Designing a minibinder against a helix-turn-helix protein

One leucine stands out on the target, a helix-turn-helix domain-containing protein from Pseudomonadota: its backbone pairs with the binder's strand, while side chains from the binder's strand and helices gather around it. Beside it lies a long target helix with a hydrophobic face and charged flanks.

Target sequence: MARPPETPAPESAQLVAVYKAVLQKVLDKRPSGTRQRIAAVLGKNRSFVSQITNPAYSTPIPAAHIEPILEVCHFSPREREAFLDAYAVAHPRRQSPADRGPKLRARTLLLPDLGDLERNRRLDVLLDNVIRDLADLLEEGDDEAARK

Starting binder, 94 residues: SPRRWIPADYAFENPNRLLSEETLERLYANIARLFRRAGISPAVLEEFRRQVAAFERRNGRRVTQLEYFMLFVPVILRAFGVSEEEVRRFRRLN

A model of the two together, with the target as the first chain:
């Protein structure tokens, strides 16, 4: 049995797992020796690299290691943005001045043509409504948090 | 003939923010209302809820805003009749 369902991890550990999942997805696209290269660049052993690259371990990645990891793993600008956004959410007090970028993140999806204009429009409207609901409910949550 | 793929832009203010259980239940209630107006079976929402729950169990954490949306799109594509093969292609492309 891998995990108990009724005792969720603390929010901070969950947010660390989010950016580690982003890192892990990138590493899965890299050659098999990439973790060894990370260890060499950081001057760390294999166990340390395993802990910082595995979402199951709550060990946060020290800020000083971020740029070396991104460089040695050859993160694209899109991959870098995705990781740094998730890292900033987990560690808001570690935001650099370079994090002045837009708060709104655009994502382009490729959607299949459903074969007629009306069905395509219905899909678009449905997805736009879901995006609007996400924005509205997160705004409500922010207002409630500000009241406390 | 090959299927055409159409770019669509979506904006997320906080794509990596976790969605609490309370927020998820409110989102599901809004989706239920949306599906009733659109004539989409409630079974589609129940499948989506199962997939979110399964994701959270597998990862030991709550779903983020972006993950919630990315789990939703394949479910709705299947409800619109997109084949499983093309849903797999959607996942590879996105």
């Amino acid at each position: 049995m891998a995990r108990p369902p009724e005792t969720p991890a603390p929010e901070s550990a969950q947010l660390v797992a989010v950016y580690k999942a982003v890192l892990q997805k990138v590493l899965d696209k890299r050659p098999s020796g990439t973790r060894q290269r990370i260890a060499a660049v950081l001057g760390k052993n294999r166990s340390f690299v395993s802990q910082i690259t595995n979402p199951a371990y709550s060990t946060p990645i020290p800020a000083a290691h971020i740029e070396p990891i991104l460089e040695v793993c050859h993160f694209s600008p899109r991959e870098r943005e995705a990781f740094l956004d998730a890292y900033a959410v987990a560690h808001p007090r570690r935001q650099s001045p370079a994090d002045r970028g837009p708060k709104l993140r655009a994502r382009t999806l490729l959607l299949p043509d459903l074969g007629d204009l009306e069905r395509n429009r219905r899909l678009d409207v449905l997805l736009d409504n879901v995006i609007r609901d996400l924005a509205d409910l997160l705004e409500e949550g922010d207002d409630e948090a500000a009241r406390k | 003939s090959p299927r055409r793929w159409i770019p669509a832009d979506y904006a997320f203010e906080n794509p990596n923010r976790l969605l609490s259980e309370e927020t998820l239940e409110r989102l599901y209630a809004n989706i239920a209302r949306l599906f009733r107006r659109a004539g989409i079976s409630p079974a589609v929402l129940e499948e989506f809820r199962r997939q979110v729950a399964a994701f959270e169990r597998r990862n030991g954490r709550r779903v983020t805003q972006l993950e919630y949306f990315m789990l939703f799109v394949p479910v709705i594509l299947r409800a619109f009749g997109v084949s499983e093969e093309e849903v797999r292609r959607f996942r590879r492309l996105n």

All structures and binding effects here come from computation, not experiment. Each step is compared with the parent sequence, the best design up to that point.

1. What do D9T, in the binder's strand, and F80L, in its third helix, do together? Prediction: The pair is computed to be favorable and enters the parent sequence. Thr9 keeps the hydrogen bond to target Thr108 without aspartate's charge. Leu80 meets target Leu114, Arg122, Leu123 and Leu126 as phenylalanine did, but a backbone hydrogen bond to target Arg119 and some packing elsewhere disappear. These contacts do not explain the gain.

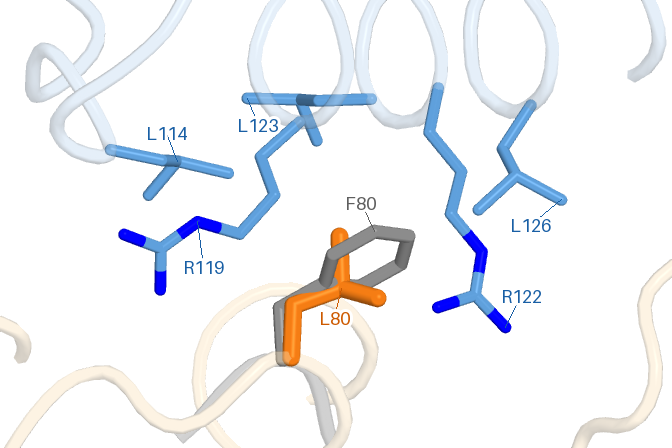
F80L among target Leu114, Arg119, Arg122, Leu123 and Leu126, with the old side chain gray, the new one orange and target residues blue. The close-ups each come from a single predicted structure, whose polar contacts are dashed; some don't hold up in repeat predictions, and the text doesn't count them.

2. How does the strand respond to Y10K and A11N? Prediction: The variant is predicted to bind worse and is dropped. Lys10 retains backbone pairing with target Arg107 and gains salt bridges to Asp124 and Asp128, but loses tyrosine's contact with Leu109. Asn11 rests against target Leu104. A charge beside target Leu127 and Ile131 may cost more than the salt bridges return, though neither substitution is tested alone.

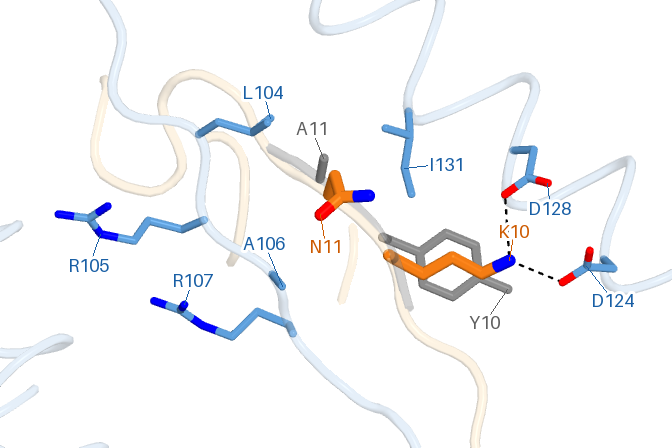
Y10K and A11N with target Leu104, Arg107, Asp124, Asp128 and Ile131.

3. What follows from A8H in the strand and R61W in a loop? Prediction: The computed effect is neutral, so the parent sequence stays. His8, like alanine, pairs with the backbone of target Leu109 and touches Leu111. Trp61 gives up arginine's contacts with target Gln14 and Val18, which suggests they are dispensable.

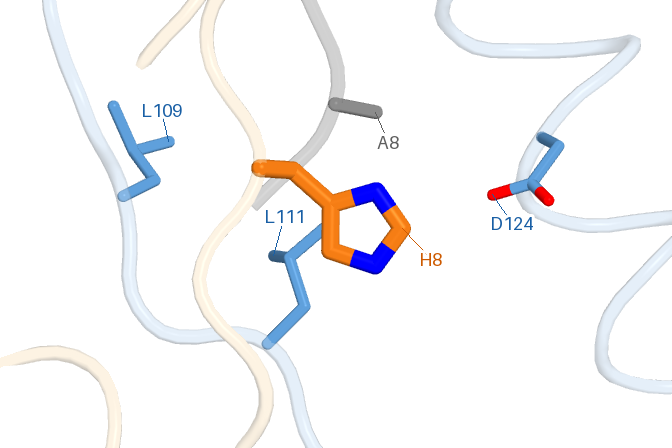
A8H with target Leu109, Leu111 and Asp124.

4. What about the loop substitutions I40L and R62M? Prediction: They come out about level and are not kept. Leu40 covers target Leu126 much as its isomer did. Met62 loses the backbone hydrogen bond to target Gln14, at no evident net cost.

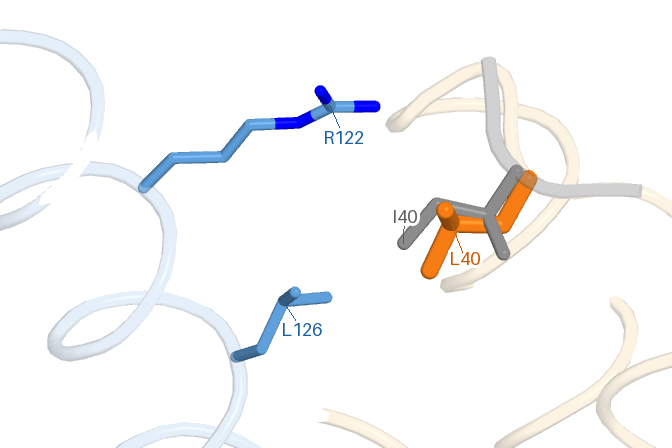
I40L beside target Arg122 and Leu126.

5. How does Y10M fare alongside R61S? Prediction: The pair is predicted to be harmless, and the parent sequence stands. Met10 preserves tyrosine's backbone pairing and its contacts with target Leu109, Leu127 and Ile131, while Ser61 lets go of target Gln14 and Val18. Set beside step 2, this suggests that position 10 needs hydrophobic bulk more than an aromatic ring.

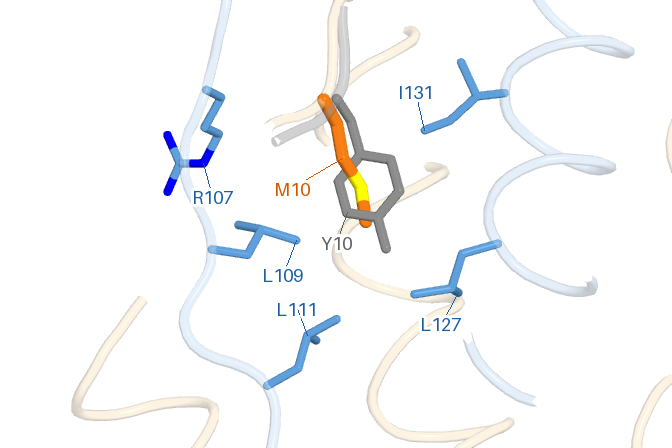
Y10M with target Arg107, Leu109, Leu127 and Ile131, the old binder overlaid on the new pose.

6. What happens with N16F, in the loop after the strand? Prediction: It comes out ahead and is carried forward. Asparagine touched target Val18 and Ala86; phenylalanine also reaches Val22, Ala82 and Asp85. The gain belongs to this substitution alone, probably because the ring covers a largely nonpolar helical patch that suits a small amide poorly.

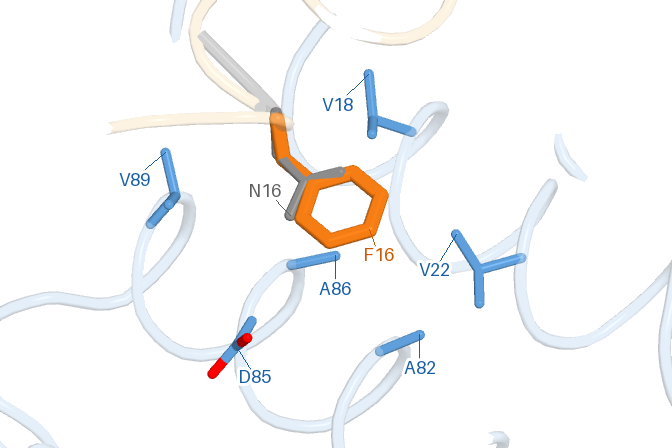
N16F with target Val18, Val22, Ala82, Asp85 and Ala86.

7. What does A38F do in the first helix? Prediction: Modelled binding hardly changes, and alanine stays. The backbone hydrogen bond to target Arg122 persists, and the ring adds packing against Arg122, Val125 and Leu126. Binder Leu80 loses touch with that arginine, so the added contact may be partly an exchange.

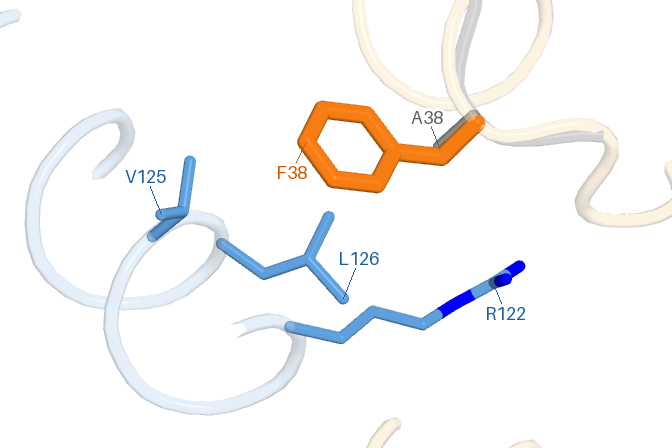
A38F with target Arg122, Val125 and Leu126.

8. What is the effect of R4K, in the loop before the strand? Prediction: It is computed to be neutral and is not adopted. Lysine loses arginine's salt bridge and packing with target Asp113 but keeps the backbone hydrogen bond, which may be the interaction that matters.

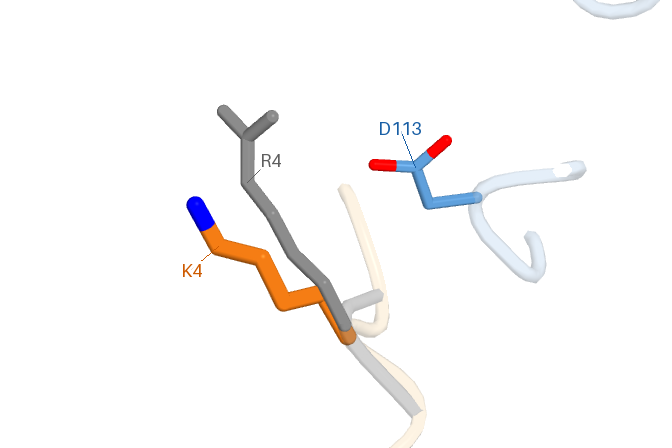
R4K beside target Asp113.

9. And R4Q combined with A38T? Prediction: The variant is expected to bind about as well as the parent sequence, which remains. Gln4 holds target Asp113 only through the backbone. Thr38 keeps the backbone bond to target Arg122 and adds contact with Leu126. Again, extra packing here brings no apparent benefit.

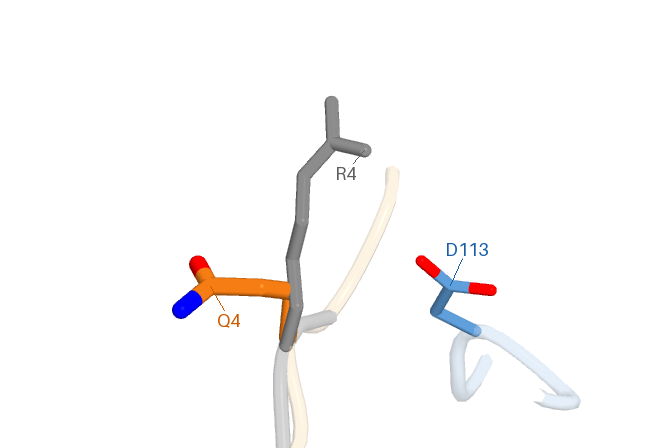
R4Q beside target Asp113.

10. Where do the loop substitutions R4M and T64L lead? Prediction: The predicted effect is negative, and both are discarded. Met4 keeps only the backbone bond to target Asp113, as the tolerated lysine and glutamine did, so suspicion falls on position 64. Leu64 touches target Val18 as threonine did, but binder Phe16 loses its contacts with target Val18 and Val22. The larger leucine may displace the ring.

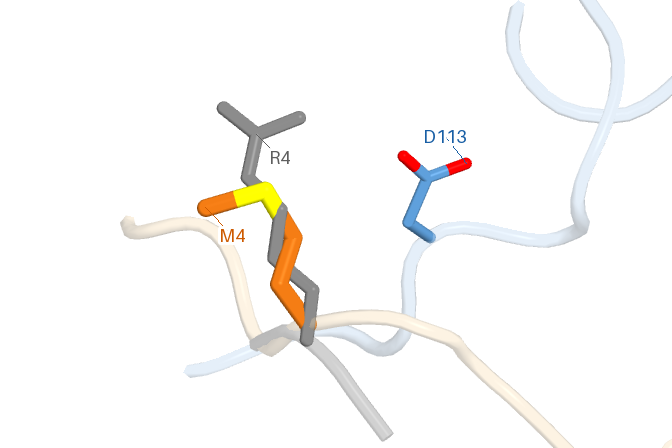
R4M beside target Asp113.

11. What does the charge reversal R3E do near the binder's amino terminus? Prediction: It is predicted to be harmless but is not retained. Arginine lay against target Pro112 and hydrogen-bonded to the Asp113 backbone, whereas glutamate makes no lasting contact. This loop side chain seems to contribute little.

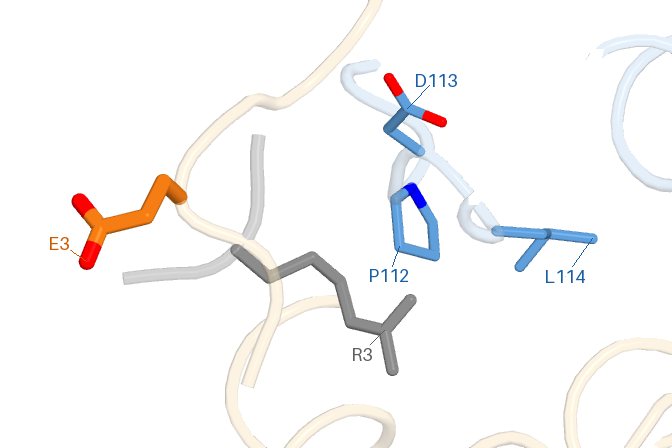
R3E with target Pro112, Asp113 and Leu114.

12. How do R62T, in a loop, and F69Y, in the third helix, compare with the parent sequence? Prediction: They come out behind and are set aside. Thr62 preserves the backbone bond to target Gln14. Tyr69 trades target Leu127 for Val130, and binder Phe90 loses contact with target Leu109. The added hydroxyl plausibly disturbs this hydrophobic cluster, although its effect is not isolated.

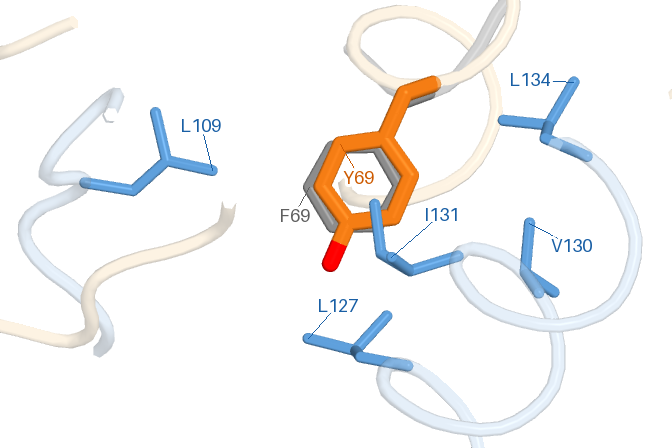
F69Y among target Leu109, Leu127, Val130, Ile131 and Leu134.

13. What results from I6R and E13V, at opposite ends of the strand? Prediction: The pair is predicted to be helpful and joins the parent sequence. Arg6 keeps backbone pairing with target Leu111 and replaces isoleucine's Asp113 contact with packing against Leu111 and Asn120 and a salt bridge to Asp124. Val13, like glutamate, only grazes the target, but binder Asn14 now pairs with the backbone of target Lys103. Charge complementarity, longer strand pairing or both could be responsible.

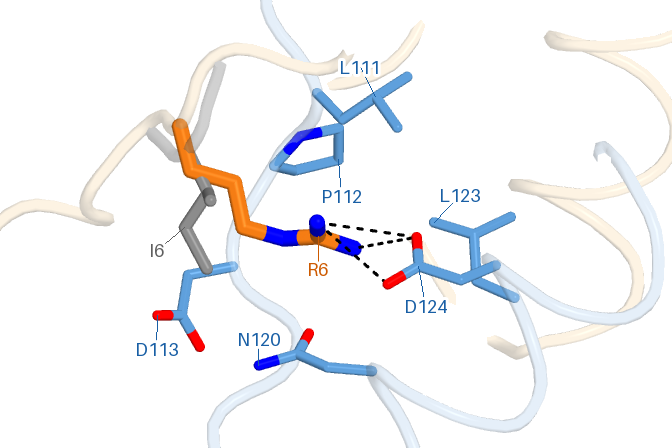
I6R with target Leu111, Asp113, Asn120 and Asp124.

14. What about T9I in the strand with R17H in the following loop? Prediction: The combination is computed to be unfavorable and is left out. Ile9 cannot make threonine's side-chain hydrogen bond to target Thr108. His17 touches target Val89, giving up arginine's contact with Leu138 and salt bridge to Asp142. Either loss could matter.

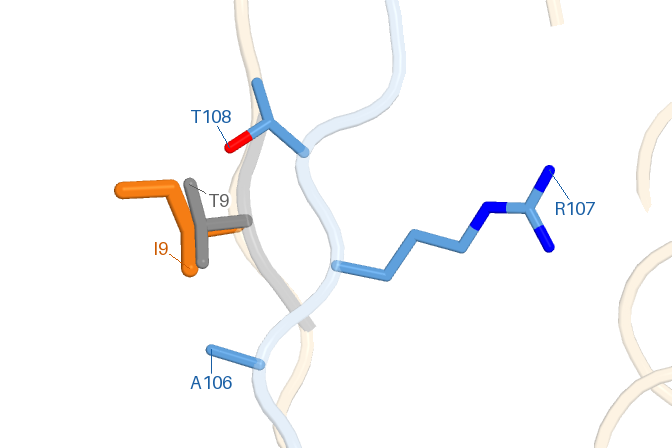
T9I with target Ala106, Arg107 and Thr108.

15. How does R17Y behave with F35Q, in the first helix? Prediction: Computed binding is about the same, leaving the parent sequence in place. Tyr17 also trades target Leu138 and Asp142 for Val89, and neither side chain at position 35 consistently reaches the target. The salt bridge thus looks expendable, which points tentatively to T9I as the problem in step 14.

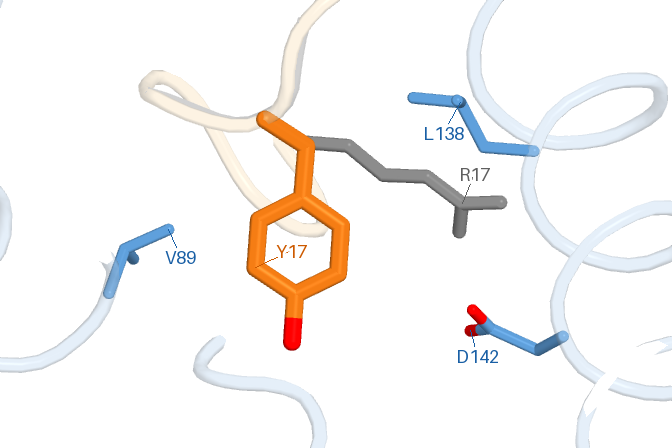
R17Y with target Val89, Leu138 and Asp142.

16. What does I31L change in the first helix? Prediction: Its predicted effect is negligible, and isoleucine stays. Both isomers merely brush target Val130, so the interface probably senses little difference.

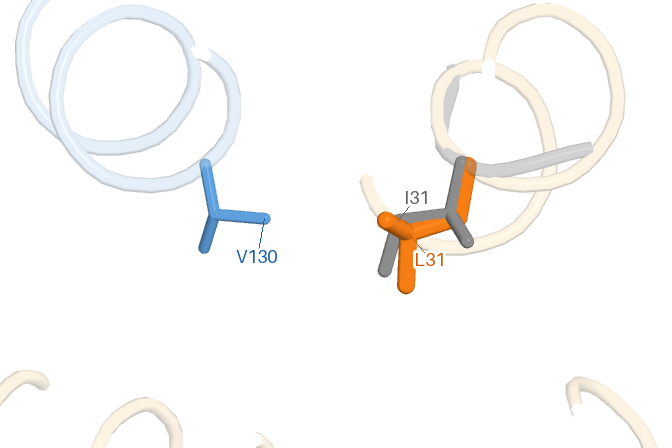
I31L beside target Val130.

The best design carries I6R, D9T, E13V, N16F and F80L. It is predicted to bind far better than the starting binder, with a confidently modelled interface.

Final sequence: SPRRWRPATYAFVNPFRLLSEETLERLYANIARLFRRAGISPAVLEEFRRQVAAFERRNGRRVTQLEYFMLFVPVILRALGVSEEEVRRFRRLN

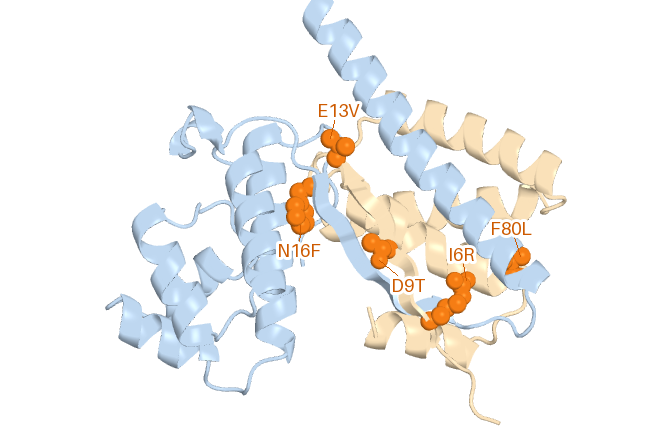
The final complex, with the target pale blue, the binder pale orange and side chains that differ from the start as orange spheres.

The predictions favor a binder whose backbone pairs along the target from Lys103 to Asp113, backed by hydrophobic side chains against target Leu109 and the helix face from Leu123 to Leu138. On the binder, that means tyrosine or methionine at position 10, phenylalanine at 69 and leucine at 80, plus phenylalanine at 16 to cover the patch around target Val18 and Ala86. They also favor arginine at 6 facing target Asp124, a hydrogen-bonding threonine at 9 and valine at 13. Of these preferences, only Phe16 rests on a lone substitution.

Binder positions 3, 4, 31, 38, 40 and 61 appear tolerant of the substitutions tried. With the caution that paired substitutions require, the predictions argue against lysine at 10, a hydroxyl at 69, a nonpolar residue at 9, and extra bulk at 64 that could crowd Phe16.